Researcher: The target is an Aeromonas acyltransferase, or possibly one domain of it: MNKIRLWLRNKIYCQPGNEINISGRVRVRRCKISLKGHGCSLTLHPDVNLRGVNIEIDGINCHINIGANTVVGENTYLSCRERDISLTIGDYCMFSRNVKVMTSDGHDIIRSGERMNYAKNITIGNKVWLADGVVVLKGGDIGDGCVIGINSVVTNKVQGNTVAVGCPAREVSKNVSWRKELTY

The starting design is a 68-residue minibinder: SDDDEDKEDDKDFTEEALEREVARAKARDAGISAADLMEQIFYLERQMASMNPEEQSLLRLAMRLRMQ

Here is the predicted structure of the unmutated complex.
Amino acid sequence: MNKIRLWLRNKIYCQPGNEINISGRVRVRRCKISLKGHGCSLTLHPDVNLRGVNIEIDGINCHINIGANTVVGENTYLSCRERDISLTIGDYCMFSRNVKVMTSDGHDIIRSGERMNYAKNITIGNKVWLADGVVVLKGGDIGDGCVIGINSVVTNKVQGNTVAVGCPAREVSKNVSWRKELTY
Amino acid sequence: SDDDEDKEDDKDFTEEALEREVARAKARDAGISAADLMEQIFYLERQMASMNPEEQSLLRLAMRLRMQ
């Protein structure tokens, strides 16, 4: 997508010292994209499709990467904050509506005078389906081919090709795959 | 079936297509603060040096129309 189309179809707030990188054609509309801080980037690979997504990158050397052919649905929130943190989404993913992916808690939790809740990377592999209302928190690590069930909360590793559900999400089925075509 | 906005993504930039895009953007942003609009414009102005002359011309037109 041409940067002019990106600017016209979305609300773009990108402070100097940060970058938005688009590789090939993308379909991005009705998004709010905010890059604050320094050395941060958003990278969109070919055929990425974002509709009604809120993206926030705020920190030092923080990066969101969205892999090719990934589709992200309405009212989804992607947040990558603090320092030296990455939020990585692979190719061919399908995020439904109202998904939240956040590398930071947003506020300090203090124990014995020390902060205990620093941001952690999030890694989402290829061909991952996140159902409606899924939350992925700091340290989430979802293997390729996974399905995360409606309203589930991922806080750590989910082994590839599984279905996981719950808060926190737990594996309920192994050796699965999924298709993006609607069921009839 | 394809989204009508997605079909427009496949078209070349014409002045008429740009005018439609700007009209949609203005409608979407009704009530936006001047400071908010200027922040978005400053980003795009910083991108101009990386654009070819045709893209720069379209960008200048888009910014002019948006400010009307």

What is the site like?

Modeller: A target helix presents the hydrophobic I4, W7 and L8 beside R5 and R9. Nearby lie a strand carrying Y13 and a basic patch of R25, R27 and R29. The binder's acidic first helix faces the arginines, while its third runs across W7 and the strand. All structures and binding changes here are computed predictions, not observations.

Researcher: What does D6S/E39W do to the starting design?

Modeller: The pair is predicted to destabilize the complex. Binder D6, in helix 1, forms salt bridges with target R29 and R51, and E39, in helix 3, rests against target Y13. Serine gives up the charge and tryptophan adds bulk, but the variant cannot be placed reliably, so the cause is uncertain. The starting design remains the parent sequence.

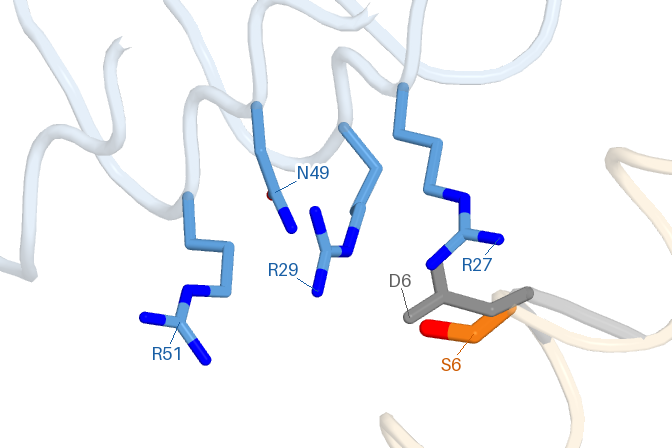
D6S near target R27, R29 and R51, with the old side chain gray, the new one orange and target residues blue. Dashes in these pictures mark polar contacts in a single prediction; the text goes by what most predictions agree on, which may be fewer bonds.

Researcher: And R28K, in helix 2?

Modeller: It is also predicted to destabilize the complex, so arginine stays. Binder R28 hydrogen bonds to the backbone of target L8 and lies against R9, whereas lysine holds no lasting contact. Both are positive, which suggests that arginine's reach and hydrogen-bonding group are what matter.

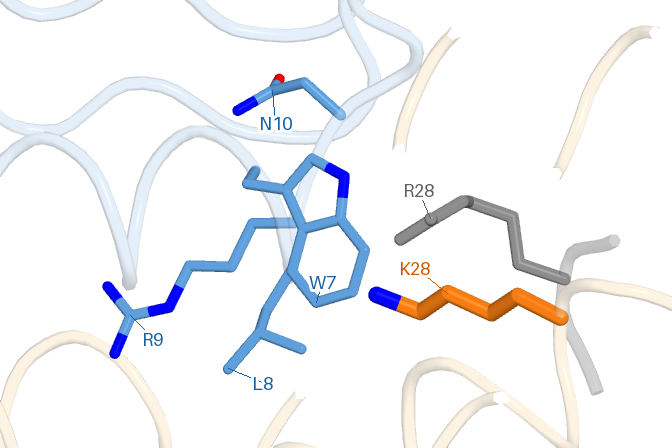
R28K beside target L8 and R9.

Researcher: What about F13L, in the loop after helix 1?

Modeller: This edit is predicted to stabilize the complex greatly, and it enters the parent sequence. Leucine touches target I4 and R5, just as phenylalanine does. Elsewhere, binder E21 gains a salt bridge to target R5, V22 meets target L8 and D29 meets target K11, while binder D9 loses its bridge to R29 and D36 its hydrogen bond to Y13. The smaller side chain may let helix 2 settle closer.

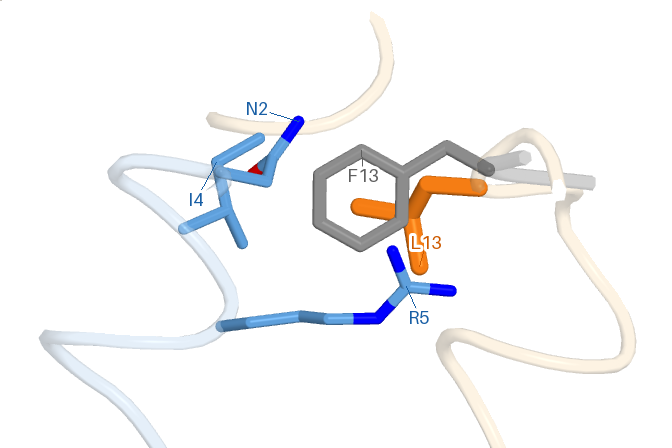
F13L with target N2, I4 and R5.

Researcher: How does L59A, in helix 4, fare?

Modeller: It is predicted to stabilize the complex and is carried forward with F13L. Alanine still contacts target I4, and binder M63 now reaches target W7, although some packing against target K3 and K11 goes. A short side chain plausibly lets helix 4 fit more snugly.

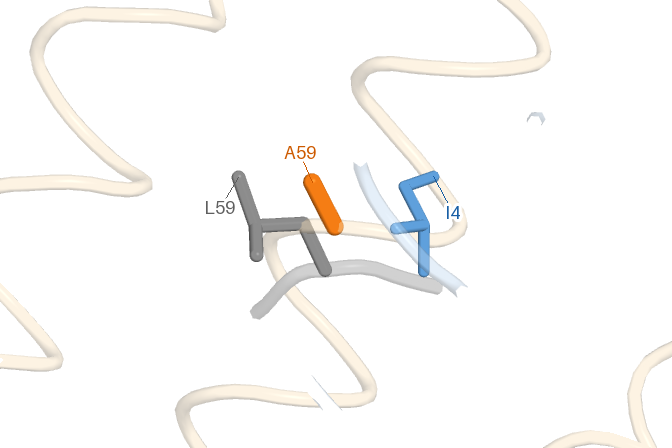
L59A next to target I4.

Researcher: What happens with D10W/L44W?

Modeller: Together they are predicted to destabilize the complex, and neither is kept. In helix 1, W10 lies against target R25, which aspartate only grazes. In helix 3, W44 touches target L8 as well as leucine's partner, W7. However, binder D2 and D9 lose salt bridges to target R29 and R5, respectively. The added bulk may displace helix 1, though this step cannot separate the edits.

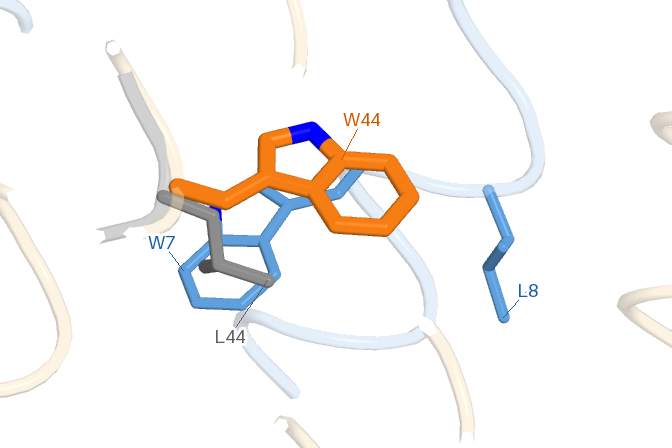
L44W with target W7 and L8.

Researcher: And A59V/M63Y, both in helix 4?

Modeller: This step is predicted to destabilize the complex severely, so the parent sequence stands. Valine keeps alanine's contact with target I4, but tyrosine loses methionine's hold on target W7. That loss, crowding by the branched valine, or both could be responsible.

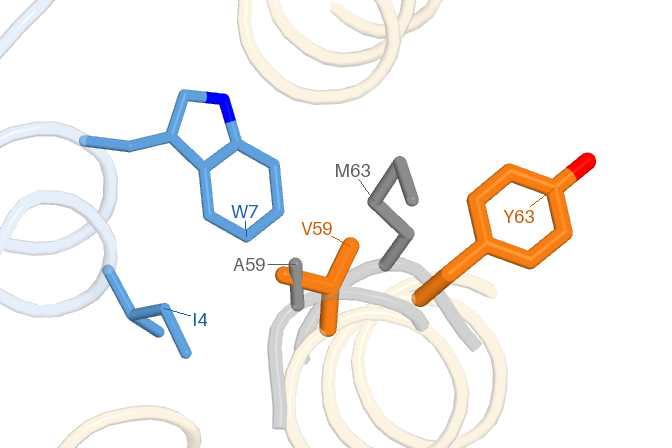
A59V/M63Y with target I4 and W7.

Researcher: What does Q40W do in helix 3?

Modeller: It is predicted to destabilize the complex and is dropped. Binder Q40 makes a backbone hydrogen bond to target W7 and sits against K11 and Y13. Tryptophan retains these, adds hydrogen bonds to the target backbone and spreads over W7, L8 and I12. Yet binder R66 loses its contact with target W7, so the large ring may gain its contacts at a neighbor's expense.

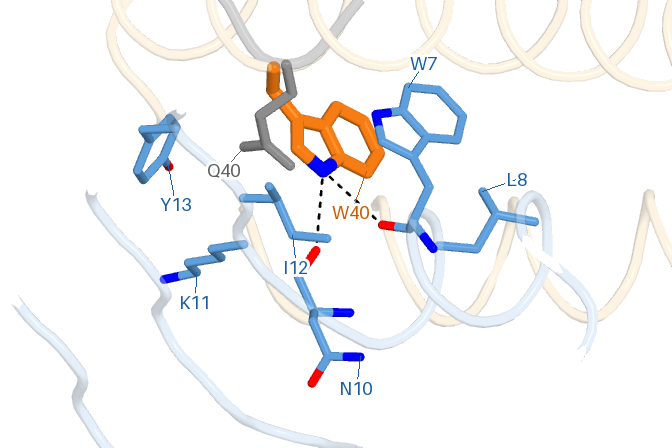
Q40W among target W7, L8, K11, I12 and Y13.

Researcher: How about R46G, further along that helix?

Modeller: Predicted stability is about the same, and the parent sequence keeps R46. Glycine gives up arginine's hydrogen bond to the backbone of target C14 and its contact with P16. Binder F42 takes up P16 and R66 reaches target L8, which may compensate.

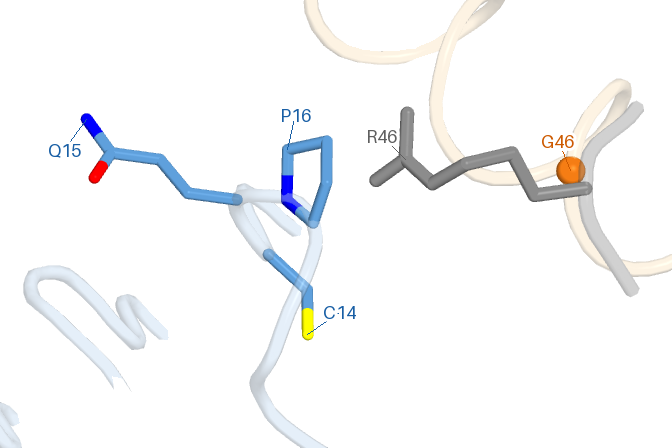
R46G near target C14, Q15 and P16.

Researcher: What comes of D6Y/Y43V?

Modeller: The combination is predicted to destabilize the complex strongly and is set aside. Binder Y6 replaces salt bridges to target R27 and R29 with packing against those arginines and R9, plus a hydrogen bond to R29. Binder D2 also loses its bridge to R29. In helix 3, position 43 shifts from target I12 and C14 to W7, I12 and Y13. Lost charge pairing would fit both this step and D6S/E39W, but neither isolates position 6.

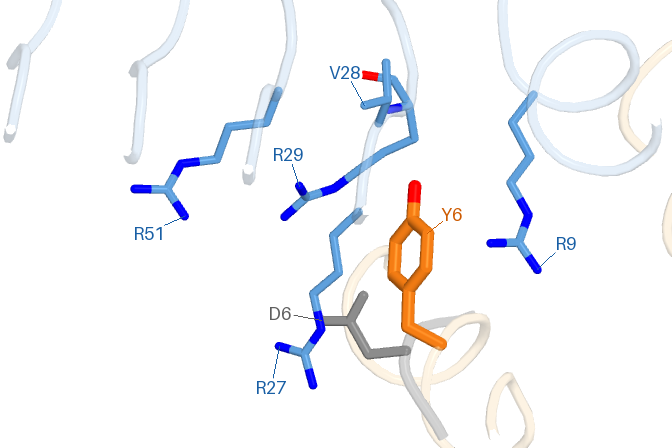
D6Y with target R9, R27, R29 and R51.

Researcher: And E8Y, in helix 1?

Modeller: It is predicted to leave stability essentially unchanged, so it is not adopted. Binder E8 makes a backbone hydrogen bond to target R5, while tyrosine instead leans on target R25 and R27. The exchange appears roughly even.

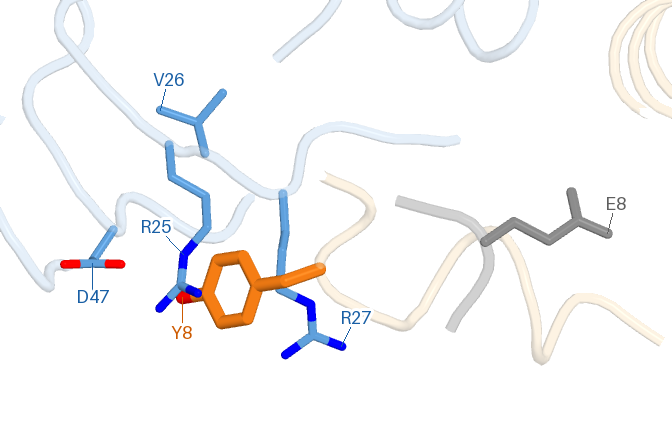
E8Y near target R25 and R27, with the old binder overlaid on the new pose.

Researcher: What about D10Y?

Modeller: The complex is predicted to be about as stable as before, and D10 stays. Tyrosine rests on target R25, which aspartate only brushes. This tolerance of a ring hints that L44W is the costly part of D10W/L44W, although tyrosine is not tryptophan.

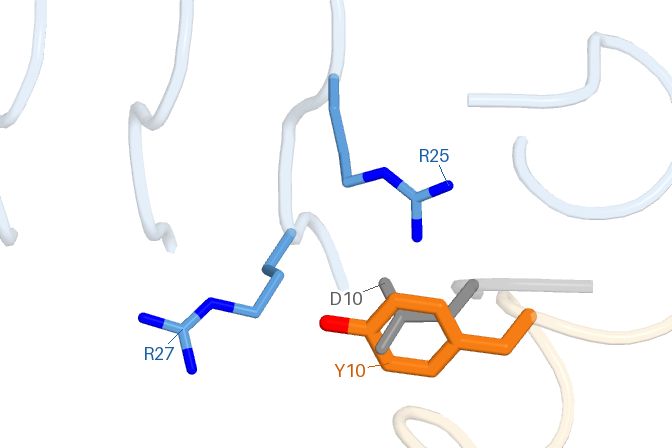
D10Y beside target R25 and R27.

Researcher: How does V22M do in helix 2?

Modeller: No real change in stability is predicted, so valine remains. Methionine makes fuller contact with target L8, as does binder L18, but binder M63 leaves target W7. A gain on one side of the hydrophobic patch may offset a loss on the other.

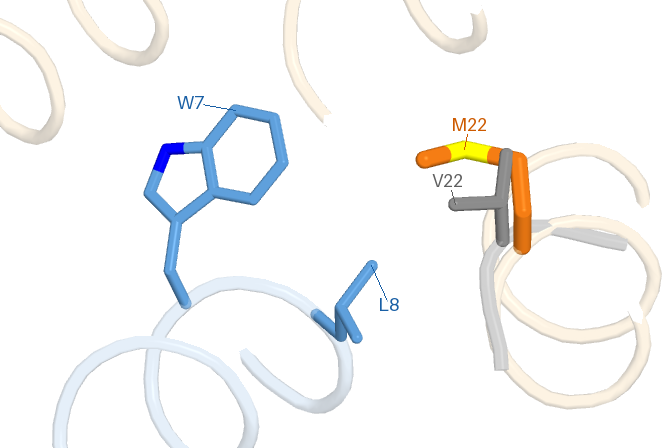
V22M with target W7 and L8.

Researcher: And D36F, in helix 3?

Modeller: That edit is predicted to destabilize the complex and is not retained. Binder D36 lies against target Y13, whereas phenylalanine finds no consistent partner. Binder Q40 shifts from target K11 toward W7 and I12, and binder D29 loses a salt bridge to that lysine. The ring seems to disturb the local fit without stacking on Y13.

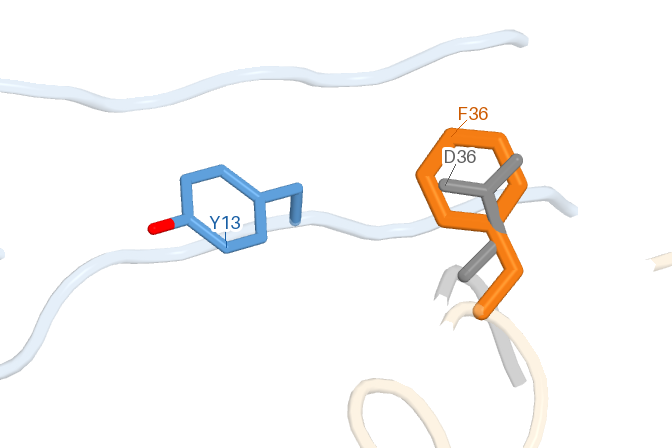
D36F near target Y13.

Researcher: What does I41V do in the same helix?

Modeller: It is predicted to be neutral, leaving the parent sequence as it is. Valine touches target W7 as isoleucine does, so the slightly smaller side chain seems sufficient. Binder D6 loses its salt bridge to target R27 without evident cost.

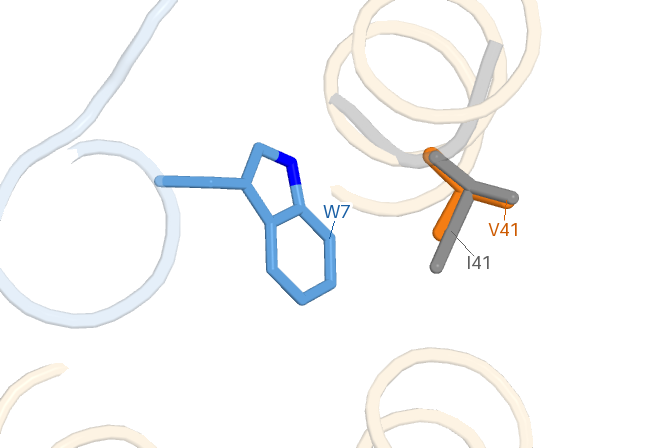
I41V beside target W7.

Researcher: And E5D, in helix 1?

Modeller: Predicted stability again holds steady, and E5 is retained. Either acid lies against target R9, so shortening the side chain preserves both charge and contact.

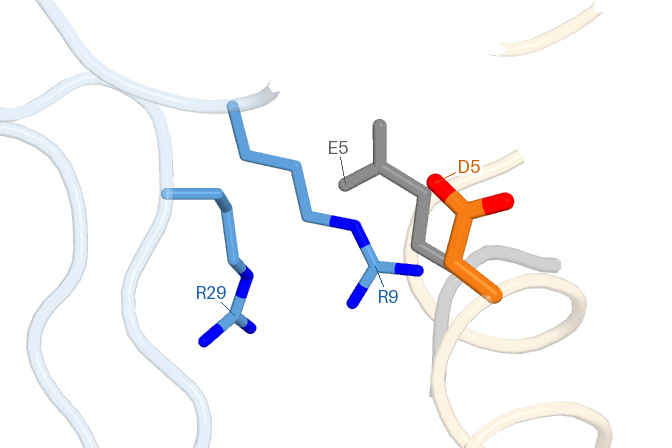
E5D with target R9 and R29.

Researcher: What about D12P/L18V?

Modeller: The pair is predicted to stabilize the complex, and both join the parent sequence. Binder position 12, in the loop, only skims target R5 before and after. In helix 2, L18 grazes target I4 and L8, and valine grazes just L8. The gains lie elsewhere: binder E21, Q40 and A62 settle against target R9, W7 and L8, respectively. Proline may stiffen the loop, or valine may ease helix packing, but their own contacts do not explain the result and neither can be credited alone.

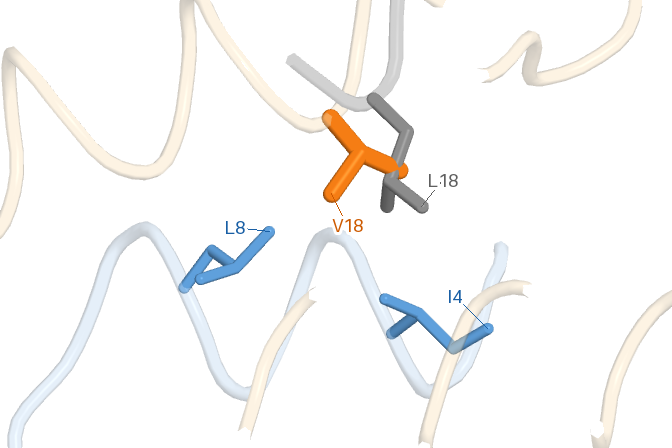
L18V near target I4 and L8.

Researcher: Which design ranks highest overall?

Modeller: The one carrying D12P/F13L/L18V/L59A. Its interface is modelled with confidence, and its complex is predicted to be far more stable than the starting one. Its sequence is: SDDDEDKEDDKPLTEEAVEREVARAKARDAGISAADLMEQIFYLERQMASMNPEEQSLARLAMRLRMQ

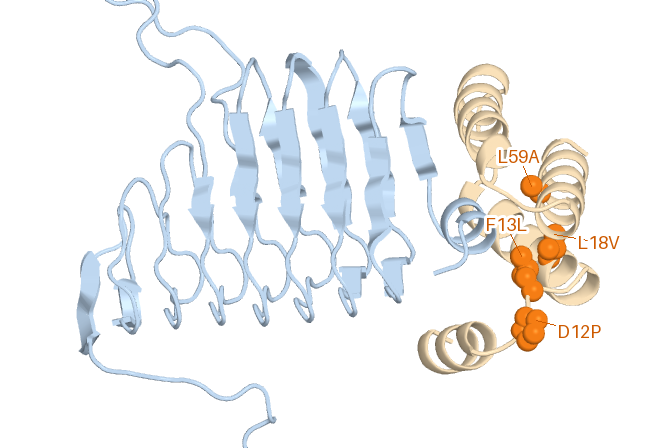
The whole final complex, with the target pale blue, the binder pale orange and side chains that differ from the start as orange spheres.

Researcher: So what does this target want from a binder?

Modeller: The predictions favor modestly sized hydrophobic side chains around target I4, W7 and L8. The clearest cases are leucine over phenylalanine at binder position 13 and alanine over leucine at 59, with P12 and V18 favored as a pair. Binder L44, M63 and either isoleucine or valine at 41 cover target W7.

Around that core, they favor binder R28 for reaching the target backbone, and D36 and Q40 against target Y13, with binder Y43 along the same strand. An acidic helix 1, including D2, D6 and D9, complements the target's arginines, though the evidence for keeping D6 comes from paired edits. Binder positions 5, 8, 10, 22 and 46 each tolerate the single edit tried.

The predictions argue against lysine at 28, large aromatics at 36 or 40, and combinations that replace D6, L44 or M63. Extra contact from a bigger side chain is a poor guide here, since the steps predicted to stabilize the complex all trim a hydrophobic side chain and gain their contacts elsewhere.